Scientist: The target is a bacterial RNA 2',3'-cyclic phosphodiesterase: MRLRLFIALPLTSGLKKKVIFLEEKIEKKIGFKLNWIKPENLHLTLLFLGYLSFDDFLKINQIFDNFPWNEERFLKAFQLKIKKIDFGPPGKNSMIWLYLEKDKRLEELKNKFEEILEEMKINYKKEEREFLPHINLCRLKNKKINQEIREELNWGVIFNKIILFESTLKKEGAEYTPHKIIELKEITNL

The starting nanobody, numbered sequentially along its chain, is: QVQLVESGGGLVQAGGSLRLSCAASGRTDSIFYMGWFRQAPGKERDIVAAIFLRNGRTYYADSVKGRFTISRDNAKNTVYLQMNSLKPEDTAVYYCNAGGSSISPKRDGDSWGQGTQVTVSS

Structure prediction before any mutation:
């Protein structure tokens, strides 16, 4: 058995109405409906792990259990800004993304996970390109959109959980099953 | 803490059947999957079967597919391993395993039972 796994920070409910409004605005501009990812499935992907064996899944569970979550750089919630909505990834434009600002702590978290995965010899496809934090709203598949959809934003967002997700394909789209949940909090003094 | 209690091991002739049980107690609301591992003398502990409690999805090692069946009783937080057509190479100590979620700042690891011996004679 193989599990399709990724590590992500789920979007909290506070932005769902703003996202739906933007999606409706885009549909009005382009003149047709899109298959938007359900609001409850919106997330910032930290690492895409791909299809892994059940044995590798057990190792990833161990990584979550033994990760240095007690370090302030990893334990504190992330406060980030969503900068724009536009097509993504750049150059391919196969999706519609919310683009987030770059964040050093987020990049350090990603790099630490990658370091440990490599130490444990888990065979995931390492992303060699620059990390572009984003939230995917829609996969376009074969639909063509000739209109520009870019809009500058300045939305504050708080991510307070890190989750190991499994993705499974269902009739209605992808279903995400959480396997490990880390609740982040503000660390003021120890 | 999650406590796991295994039962149902024993001695059986080749071609026979056994049913293992594993009951979970304690903080069971955080368990995402339960499974069975086995360890033969001088070997590492290997996965046998697992069941994901939220969606009922199952996993089987290739060596046991079609012979072993994992199932659950959600009301009792209990999983079962029905072992049919047993072979001498199935001889091992069988361990129940439960995988829990981590919750910040406290992180819970996986829980293991005490193990139950299964011996398959030729």
């Amino acid at each position: 058995m193989r599990l399709r796994l990724f590590i992500a920070l789920p979007l909290t409910s506070g932005l769902k109405k703003k996202v739906i409004f933007l999606e409706e605005k885009i549909e009005k501009k382009i003149g047709f409906k899109l298959n938007w990812i359900k609001p409850e499935n919106l997330h910032l992907t930290l690492l895409f792990l791909g299809y892994l064996s059940f044995d590798d899944f057990l190792k990833i569970n161990q990584i979550f259990d033994n990760f240095p979550w007690n370090e302030e750089r990893f334990l504190k919630a992330f406060q980030l800004k969503i900068k724009k909505i536009d097509f993504g990834p750049p150059g391919k434009n196969s999706m519609i993304w919310l683009y987030l600002e770059k964040d050093k702590r987020l990049e350090e978290l990603k790099n630490k996970f990658e370091e440990i995965l490599e130490e444990m010899k888990i065979n995931y496809k390492k992303e060699e390109r620059e990390f572009l934090p984003h939230i995917n709203l829609c996969r376009l598949k074969n639909k063509k959109i000739n209109q520009e959809i870019r809009e500058e934003l300045n939305w504050g967002v708080i991510f307070n959980k890190i989750i190991l997700f499994e993705s499974t394909l269902k009739k209605e789209g992808a279903e995400y099953t959480p396997h490990k949940i880390i609740e982040l909090k503000e660390i003021t003094n120890l | 803490q999650v406590q796991l209690v295994e039962s149902g091991g024993g001695l059986v002739q080749a071609g026979g059947s056994l049913r293992l049980s594993c009951a979970a107690s304690g903080r069971t609301d955080s368990i995402f999957y339960m499974g069975w591992f086995r360890q033969a003398p001088g070997k590492e502990r290997d996965i046998v079967a697992a069941i994901f409690l939220r969606n009922g999805r199952t996993y089987y090692a290739d060596s046991v597919k079609g012979r072993f069946t994992i199932s659950r009783d959600n009301a009792k937080n209990t999983v079962y391993l029905q072992m049919n057509s047993l072979k001498p190479e199935d001889t091992a100590v069988y361990y129940c395993n439960a995988g829990g979620s981590s919750i910040s700042p406290k992180r819970d690891g996986d829980s293991w039972g005490q193990g139950t011996q299964v011996t398959v004679s030729s």

Colleague: Every structure and outcome here is a computed prediction, and none comes from an experiment.

Scientist: The first mutant is R57Y, in CDR2. The binder's Arg57 forms a salt bridge with target Glu166. What happens?

Colleague: It is predicted to bind worse, so the starting design remains the current lead. The mutant cannot be placed reliably on the target. Losing the charge or adding a rigid ring could be responsible.

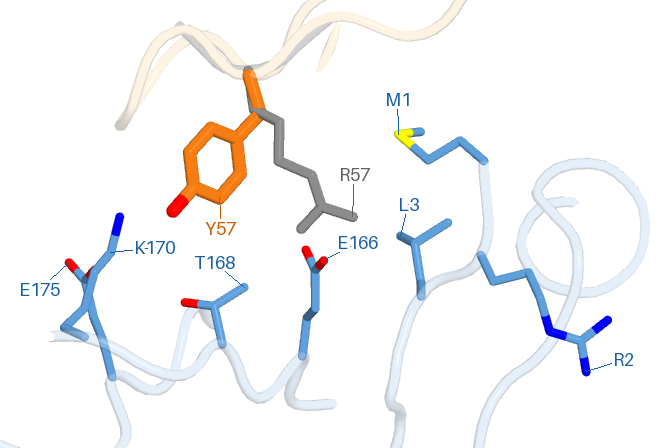
R57Y, overlaid on the earlier pose near target Met1 and Glu166, with the old side chain gray, the new one orange and target residues blue. In every panel, a dashed line is a polar contact in that particular model; the description keeps to bonds found in a majority of the models.

Scientist: What about F32T, R57Q and R107F? Besides that salt bridge, these replace Phe32 in CDR1, against target Pro178 and His179, and Arg107 in CDR3, against target Trp69.

Colleague: Predicted affinity is about the same, and the current lead stays. Thr32 only grazes His179, Phe107 has no lasting contact, and Gln57 rests against target Met1. The salt bridge seems dispensable, at least in this combination.

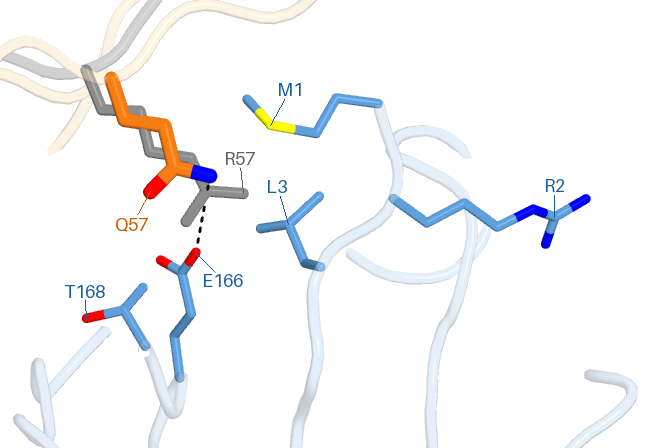
R57Q beside target Met1, Leu3 and Glu166.

Scientist: Next come F52Y, T58V and S102D. Phe52 in CDR2 sits among target Met1, Leu3, Phe54, Phe57 and His179. The binder's Thr58 brushes Met1, and its Ser102 brushes target Ile181.

Colleague: The modelled interaction gets weaker, with no trustworthy pose, and the mutant is dropped. A hydroxyl at 52 may suit that largely hydrophobic patch poorly, but the other mutations could also be responsible.

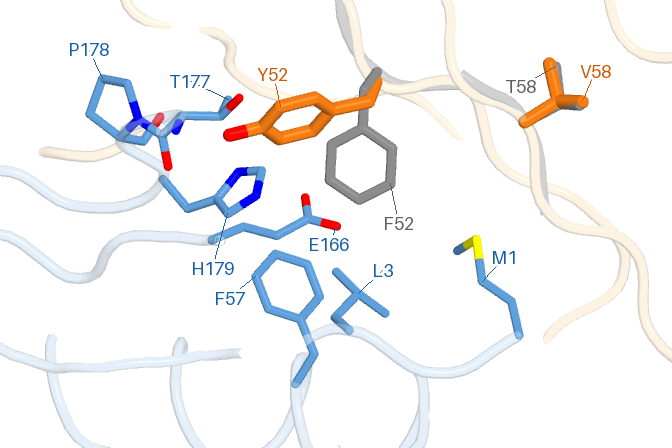
F52Y and T58V, overlaid on the earlier pose near target Met1, Phe57 and His179.

Scientist: And G99Q? The binder's Gly99, in CDR3, has no stable contact with the target.

Colleague: Predicted affinity is much higher, making this the current lead. Gln99 hydrogen-bonds to target Lys180. The binder's Phe32 gains target Phe57 and Lys180, and its Ile103 gains target Phe64. Meanwhile Tyr33 loses target Phe57 and Asn61, and Phe52 loses Leu3. The amide gives the lysine a partner that glycine's lack of a side chain could not, and may help reseat the loops.

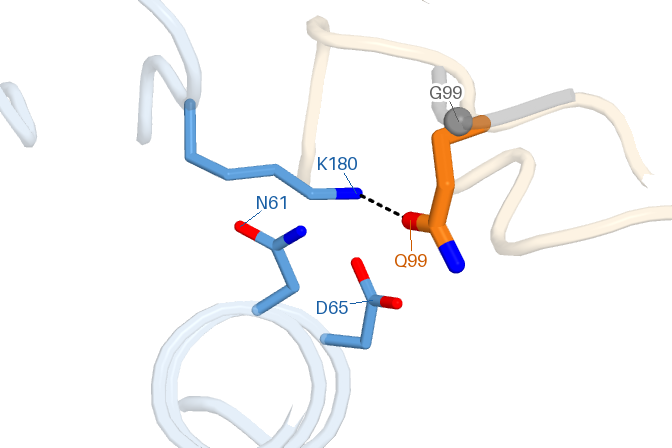
G99Q with target Asn61, Asp65 and Lys180.

Scientist: On that background, take Y59G, S101R and S102V. Tyr59 in CDR2 covers target Met1 and Phe54. In CDR3, Ser101 pairs backbones with target Ile181, which Ser102 just reaches.

Colleague: The combination is predicted to weaken binding greatly and is discarded. Arg101 keeps the backbone bond, and Val102 meets target Ile181 and Glu183, but Gly59 contacts nothing steadily and Phe32 loses Phe57 and Lys180. Removing the tyrosine's hydrophobic cover is a plausible cause.

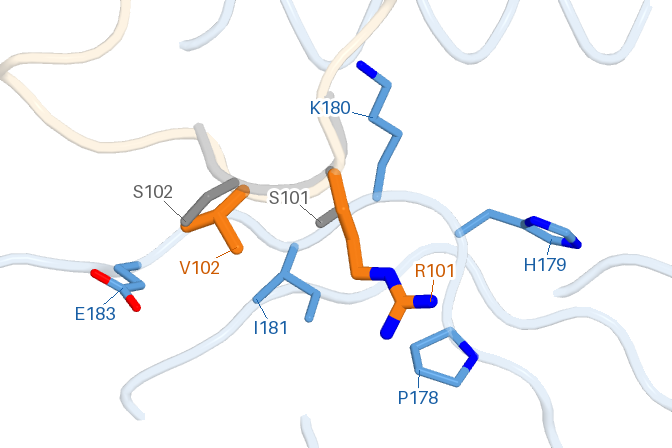
S101R and S102V near target His179, Ile181 and Glu183.

Scientist: What of F32N, R57I and R107H? Phe32 now lies against target Phe57, His179 and Lys180. The binder's Arg57 contacts Met1 and Glu166, while Arg107 skims target Asp65.

Colleague: That mutant is far inferior by the score, so the current lead holds. Its placement is too uncertain for contacts to explain the result.

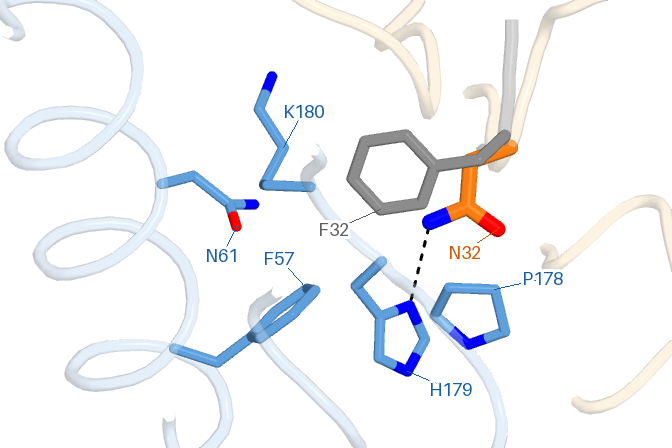
F32N near target Phe57, His179 and Lys180.

Scientist: Suppose those same Phe32 and Arg107 positions take F32Q and R107S.

Colleague: Predicted affinity is lower, and neither is kept. Gln32 touches and hydrogen-bonds to target His179 but lacks the ring's contacts with Phe57 and Lys180. Ser107 has no regular partner, and Ile103 loses target Phe64. The ring may matter more with Gln99 present, since it reaches more of the target than it did at the start.

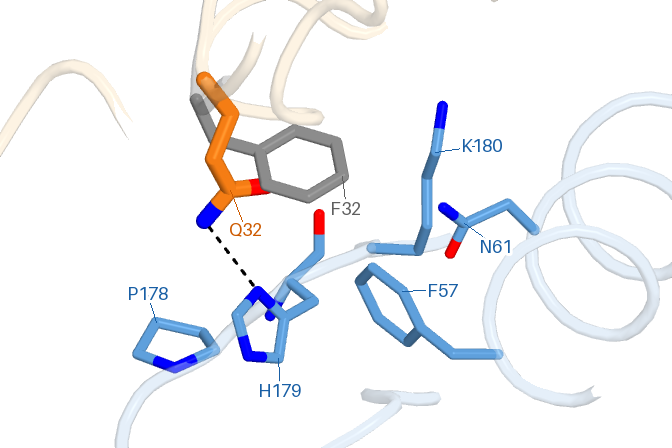
F32Q with target Phe57, His179 and Lys180.

Scientist: How about F32T and R107L at those sites, plus G100W? The binder's Gly100 hydrogen-bonds through its backbone to target Lys180.

Colleague: The modelled interaction gets much weaker, and the mutant is set aside. Thr32 retains only His179, Leu107 finds no steady partner, and Trp100 keeps the backbone bond without adding contacts. The missing phenylalanine or the bulky tryptophan could each contribute.

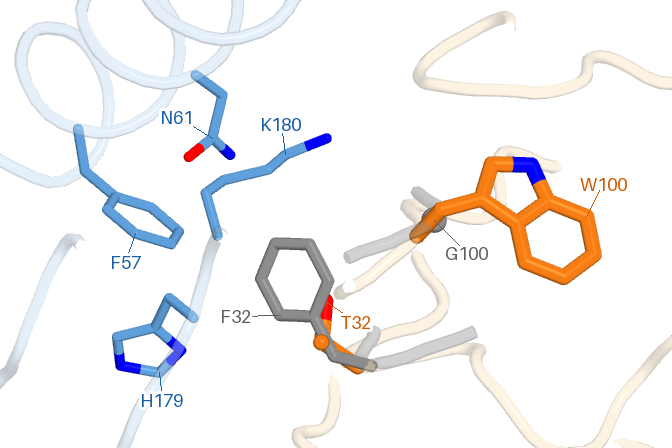
F32T and G100W near target Phe57, His179 and Lys180.

Scientist: Now S102I, I103V and K106D, all in CDR3. Ser102 grazes target Ile181. Ile103 nestles against target Phe64, Lys180 and Ile182 and pairs backbones with Ile181 and Glu183. Lys106 has no persistent contact.

Colleague: This one is predicted to bind better and becomes the current lead. Ile102 leans on Ile181. Val103 touches target Phe64, Trp69, Ile181 and Ile182, keeping the backbone bond to Ile181 but not Glu183. Asp106 stays unengaged, and Tyr33 regains target Phe57. Beta-branched hydrophobic residues favor an extended backbone, which may suit pairing with this target strand, though no mutation is isolated.

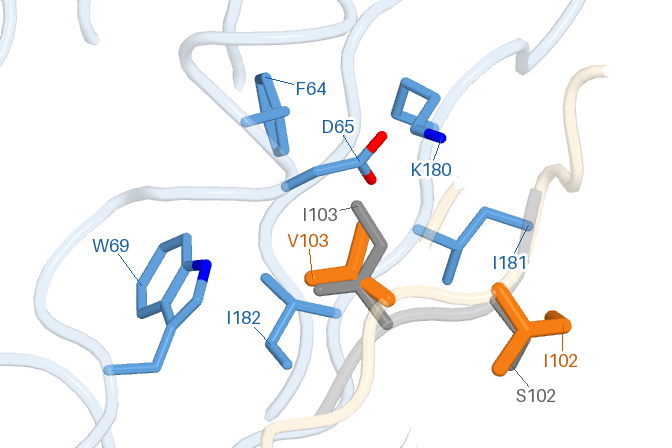
I103V and S102I near target Phe64, Trp69, Ile181 and Ile182.

Scientist: Then R54M, Y59I and V103I? The binder's Arg54, in CDR2, lightly touches target Thr177 and Pro178. Tyr59 covers Met1 and Phe54, and Val103 has the contacts you just described.

Colleague: Predicted affinity is far lower, so Val103 and the rest stay. Met54 makes no lasting contact, Ile59 keeps the tyrosine's partners, and Ile103 trades target Trp69 for Asp65 and Lys180. The binder's Tyr33 loses Phe57, and its framework Ile47 loses target Leu58. The fit may shift, but the contacts single out no cause.

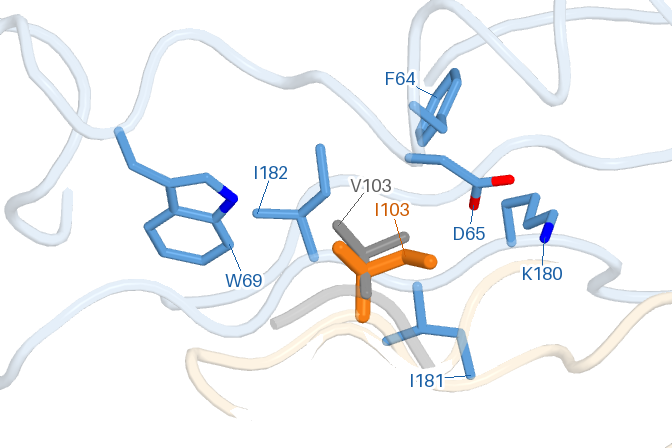
V103I among target Phe64, Asp65, Trp69 and Ile182.

Scientist: Consider I102N, S104I and G109Y in CDR3. Ile102 rests on target Ile181, Ser104 has no steady partner, and Gly109 skims target Asp65 and Lys180.

Colleague: They are predicted to weaken binding sharply and are not carried forward. Asn102 only grazes Ile181, Ile104 stays unengaged, and Tyr109 meets Asp65. Elsewhere, Ile47 loses Leu58, and the binder's Phe52 and Arg57 lose Met1. A changed CDR3 might tilt the whole nanobody.

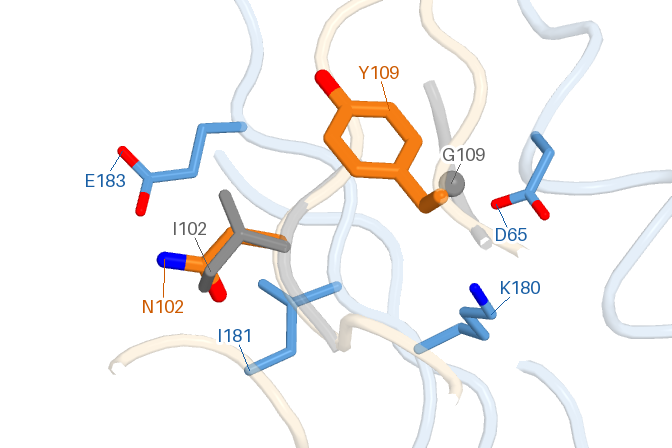
I102N and G109Y near target Asp65, Lys180 and Ile181.

Scientist: What do Y33L and S101T do? Tyr33 in CDR1 lies against target Phe57 and Leu58, and Ser101 has its backbone bond to Ile181.

Colleague: The mutant is superior by the score and takes over as the current lead. Leu33 contacts target Phe54 instead. Thr101 keeps the backbone pairing, hydrogen-bonds to the backbone of target His179, and presses against His179 and Ile181. Phe52 loses Met1, and Ile102 loosens from Ile181. Threonine's added methyl may help seat its hydroxyl against the strand, while leucine may fit the hydrophobic helix face better. Either could drive the gain.

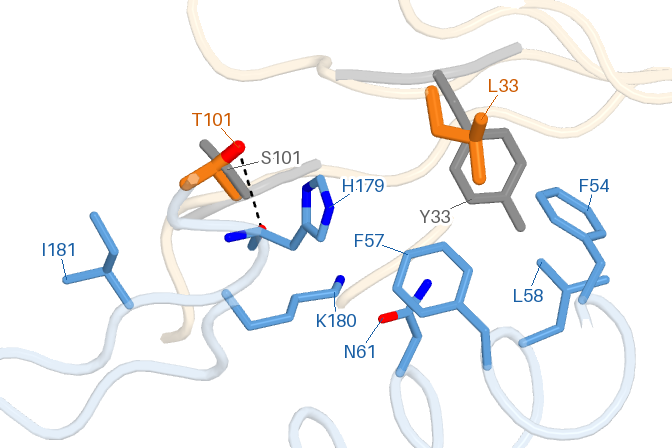
S101T and Y33L near target Phe54, His179 and Ile181.

Scientist: Next are F32L, A50S and F52L. Phe32 contacts target Phe57, His179 and Lys180. In CDR2, Ala50 touches target Phe54, and Phe52 touches Phe54, Phe57 and His179.

Colleague: It is predicted to bind much worse, leaving the current lead in place. Leu32 loses Phe57, Leu52 loses His179, and Ser50 still meets Phe54. Gln99's bond to Lys180 also goes, as do the contacts of Leu33 and framework Phe37 with the target helix. Leucines may be too small to bridge the helix and strand as the rings do.

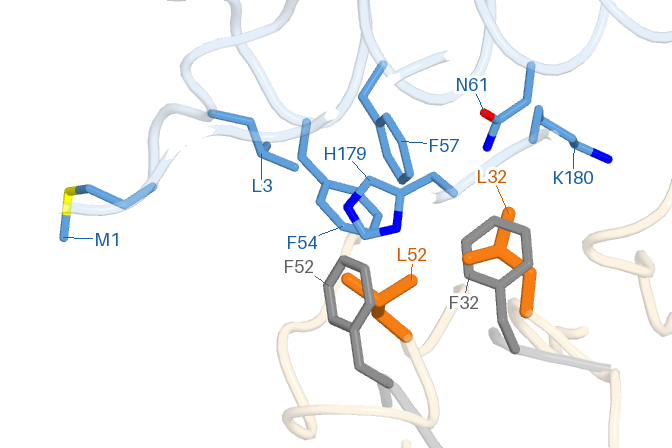
F32L and F52L near target Phe54, Phe57 and His179.

Scientist: And I102L alone? The binder's Ile102 now only brushes target Ile181.

Colleague: Predicted affinity is essentially unchanged, so Ile102 stays. Leucine makes the same glancing contact, suggesting that the exact branching matters little here.

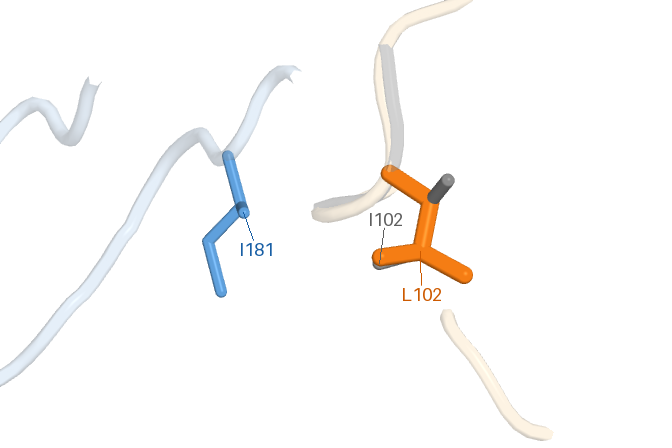
I102L beside target Ile181.

Scientist: What about G109E, where the binder's glycine skims target Asp65 and Lys180?

Colleague: The two are level by the score, and Gly109 is retained. Glu109 forms no lasting contact, even with the lysine, so its charge apparently goes unused. The binder's Pro105 picks up target Leu75 without evident benefit.

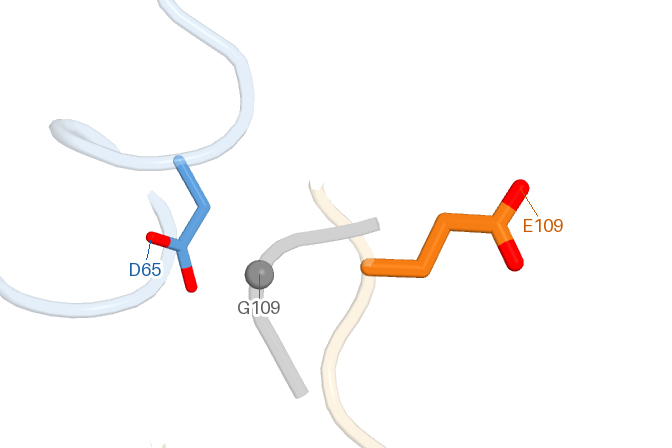
G109E near target Asp65.

Scientist: Take L33V, V103F and P105M. Leu33 touches target Phe54, Val103 sits against target Phe64, Lys180, Ile181 and Ile182, and Pro105 rests on target Trp69.

Colleague: The modelled interaction gets far weaker, and the mutant is rejected. Val33 no longer reaches Phe54. Phe103 keeps its backbone bond but lies against Asp65 and Ile182, away from Phe64. Met105 moves to target Leu75 and Lys185, and Gln99 loses its bond to Lys180. Valine may be too short at 33, and phenylalanine too large at 103.

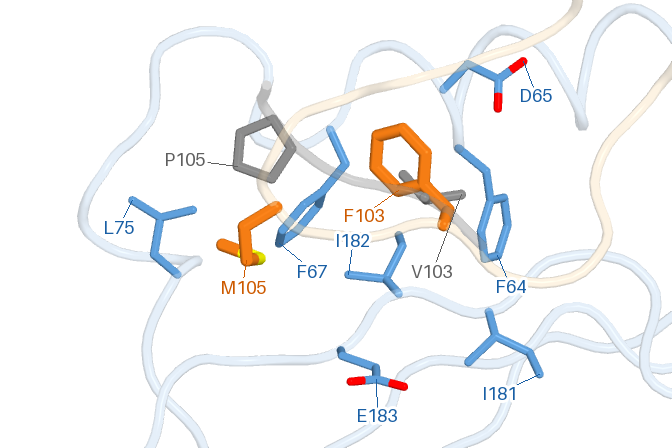
V103F and P105M near target Phe64, Asp65, Leu75 and Ile182.

Scientist: How does G100T fare, given Gly100's backbone bond to target Lys180?

Colleague: The modelled interaction is about as strong, and Gly100 stays. Thr100 preserves the bond, as tryptophan did, and Ile102 settles back against Ile181. This position seems to contribute through its backbone without strictly needing glycine.

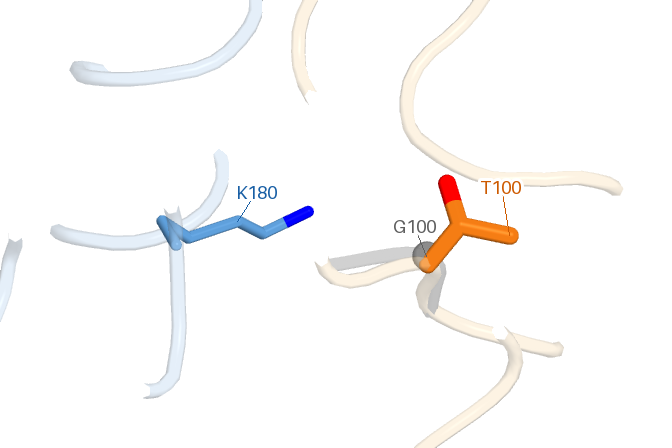
G100T beside target Lys180.

Scientist: And T101F, V103L and G109K? Thr101 hydrogen-bonds to the backbones of target His179 and Ile181, Val103 sits between Phe64 and that strand, and Gly109 skims Asp65 and Lys180.

Colleague: Predicted affinity is lower, so the current lead stands. Phe101 keeps the Ile181 pairing but loses His179. Leu103 retains Phe64, Ile182 and its backbone bond, but trades side-chain contact with Lys180 and Ile181 for Asp65, which Lys109 only grazes. Losing threonine's hydroxyl or valine's compact fit could explain the drop.

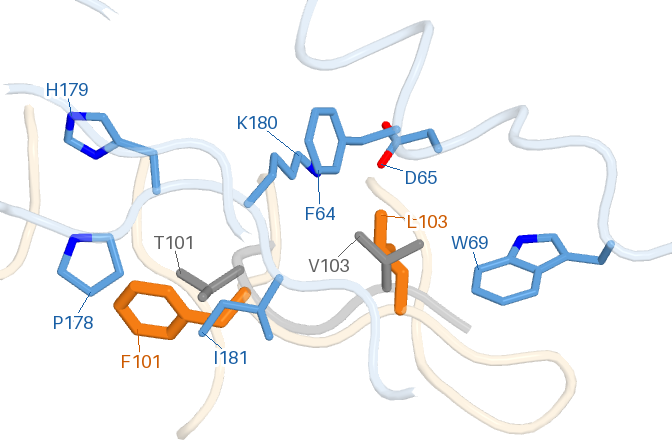
V103L and T101F near target Phe64, His179 and Ile181.

Scientist: Which design comes out best overall?

Colleague: The one carrying Y33L, G99Q, S101T, S102I, I103V and K106D. It is predicted to bind far better than the start, with a confidently modelled interface: QVQLVESGGGLVQAGGSLRLSCAASGRTDSIFLMGWFRQAPGKERDIVAAIFLRNGRTYYADSVKGRFTISRDNAKNTVYLQMNSLKPEDTAVYYCNAQGTIVSPDRDGDSWGQGTQVTVSS

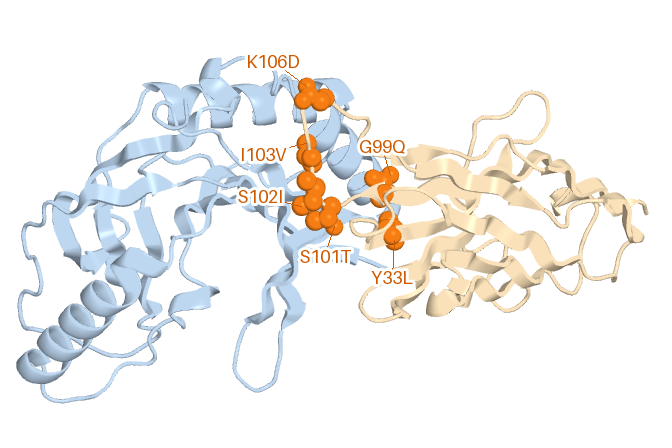
The final complex, with the target pale blue, the binder pale orange and side chains that differ from the start as orange spheres.

Scientist: So what does this target want from a binder?

Colleague: The predictions favor a CDR3 that runs along the target strand from His179 to Ile182. That means a glutamine at binder position 99 to hydrogen-bond with Lys180, the only gain traced to a single mutation, and backbone bonds from positions 100, 101 and 103. They also favor threonine at 101 and a compact valine at 103, against target Phe64, with Pro105 resting on Trp69.

They further favor hydrophobic cover for the target's helical Phe54, Phe57 and Leu58, supplied by the binder's Leu33, Phe37, Ile47, Ala50 and Tyr59, with the rings of Phe32 and Phe52 bridging to His179. The binder's Arg57 pairs with Glu166, though that charge may not be essential.

There is room for threonine at 100, leucine at 102 or glutamate at 109, without predicted gain. The predictions argue against giving up the aromatics at 32, 52 and 59, shortening Leu33, or putting bulky residues at 101 and 103, although those warnings all come from mutants with several changes at once.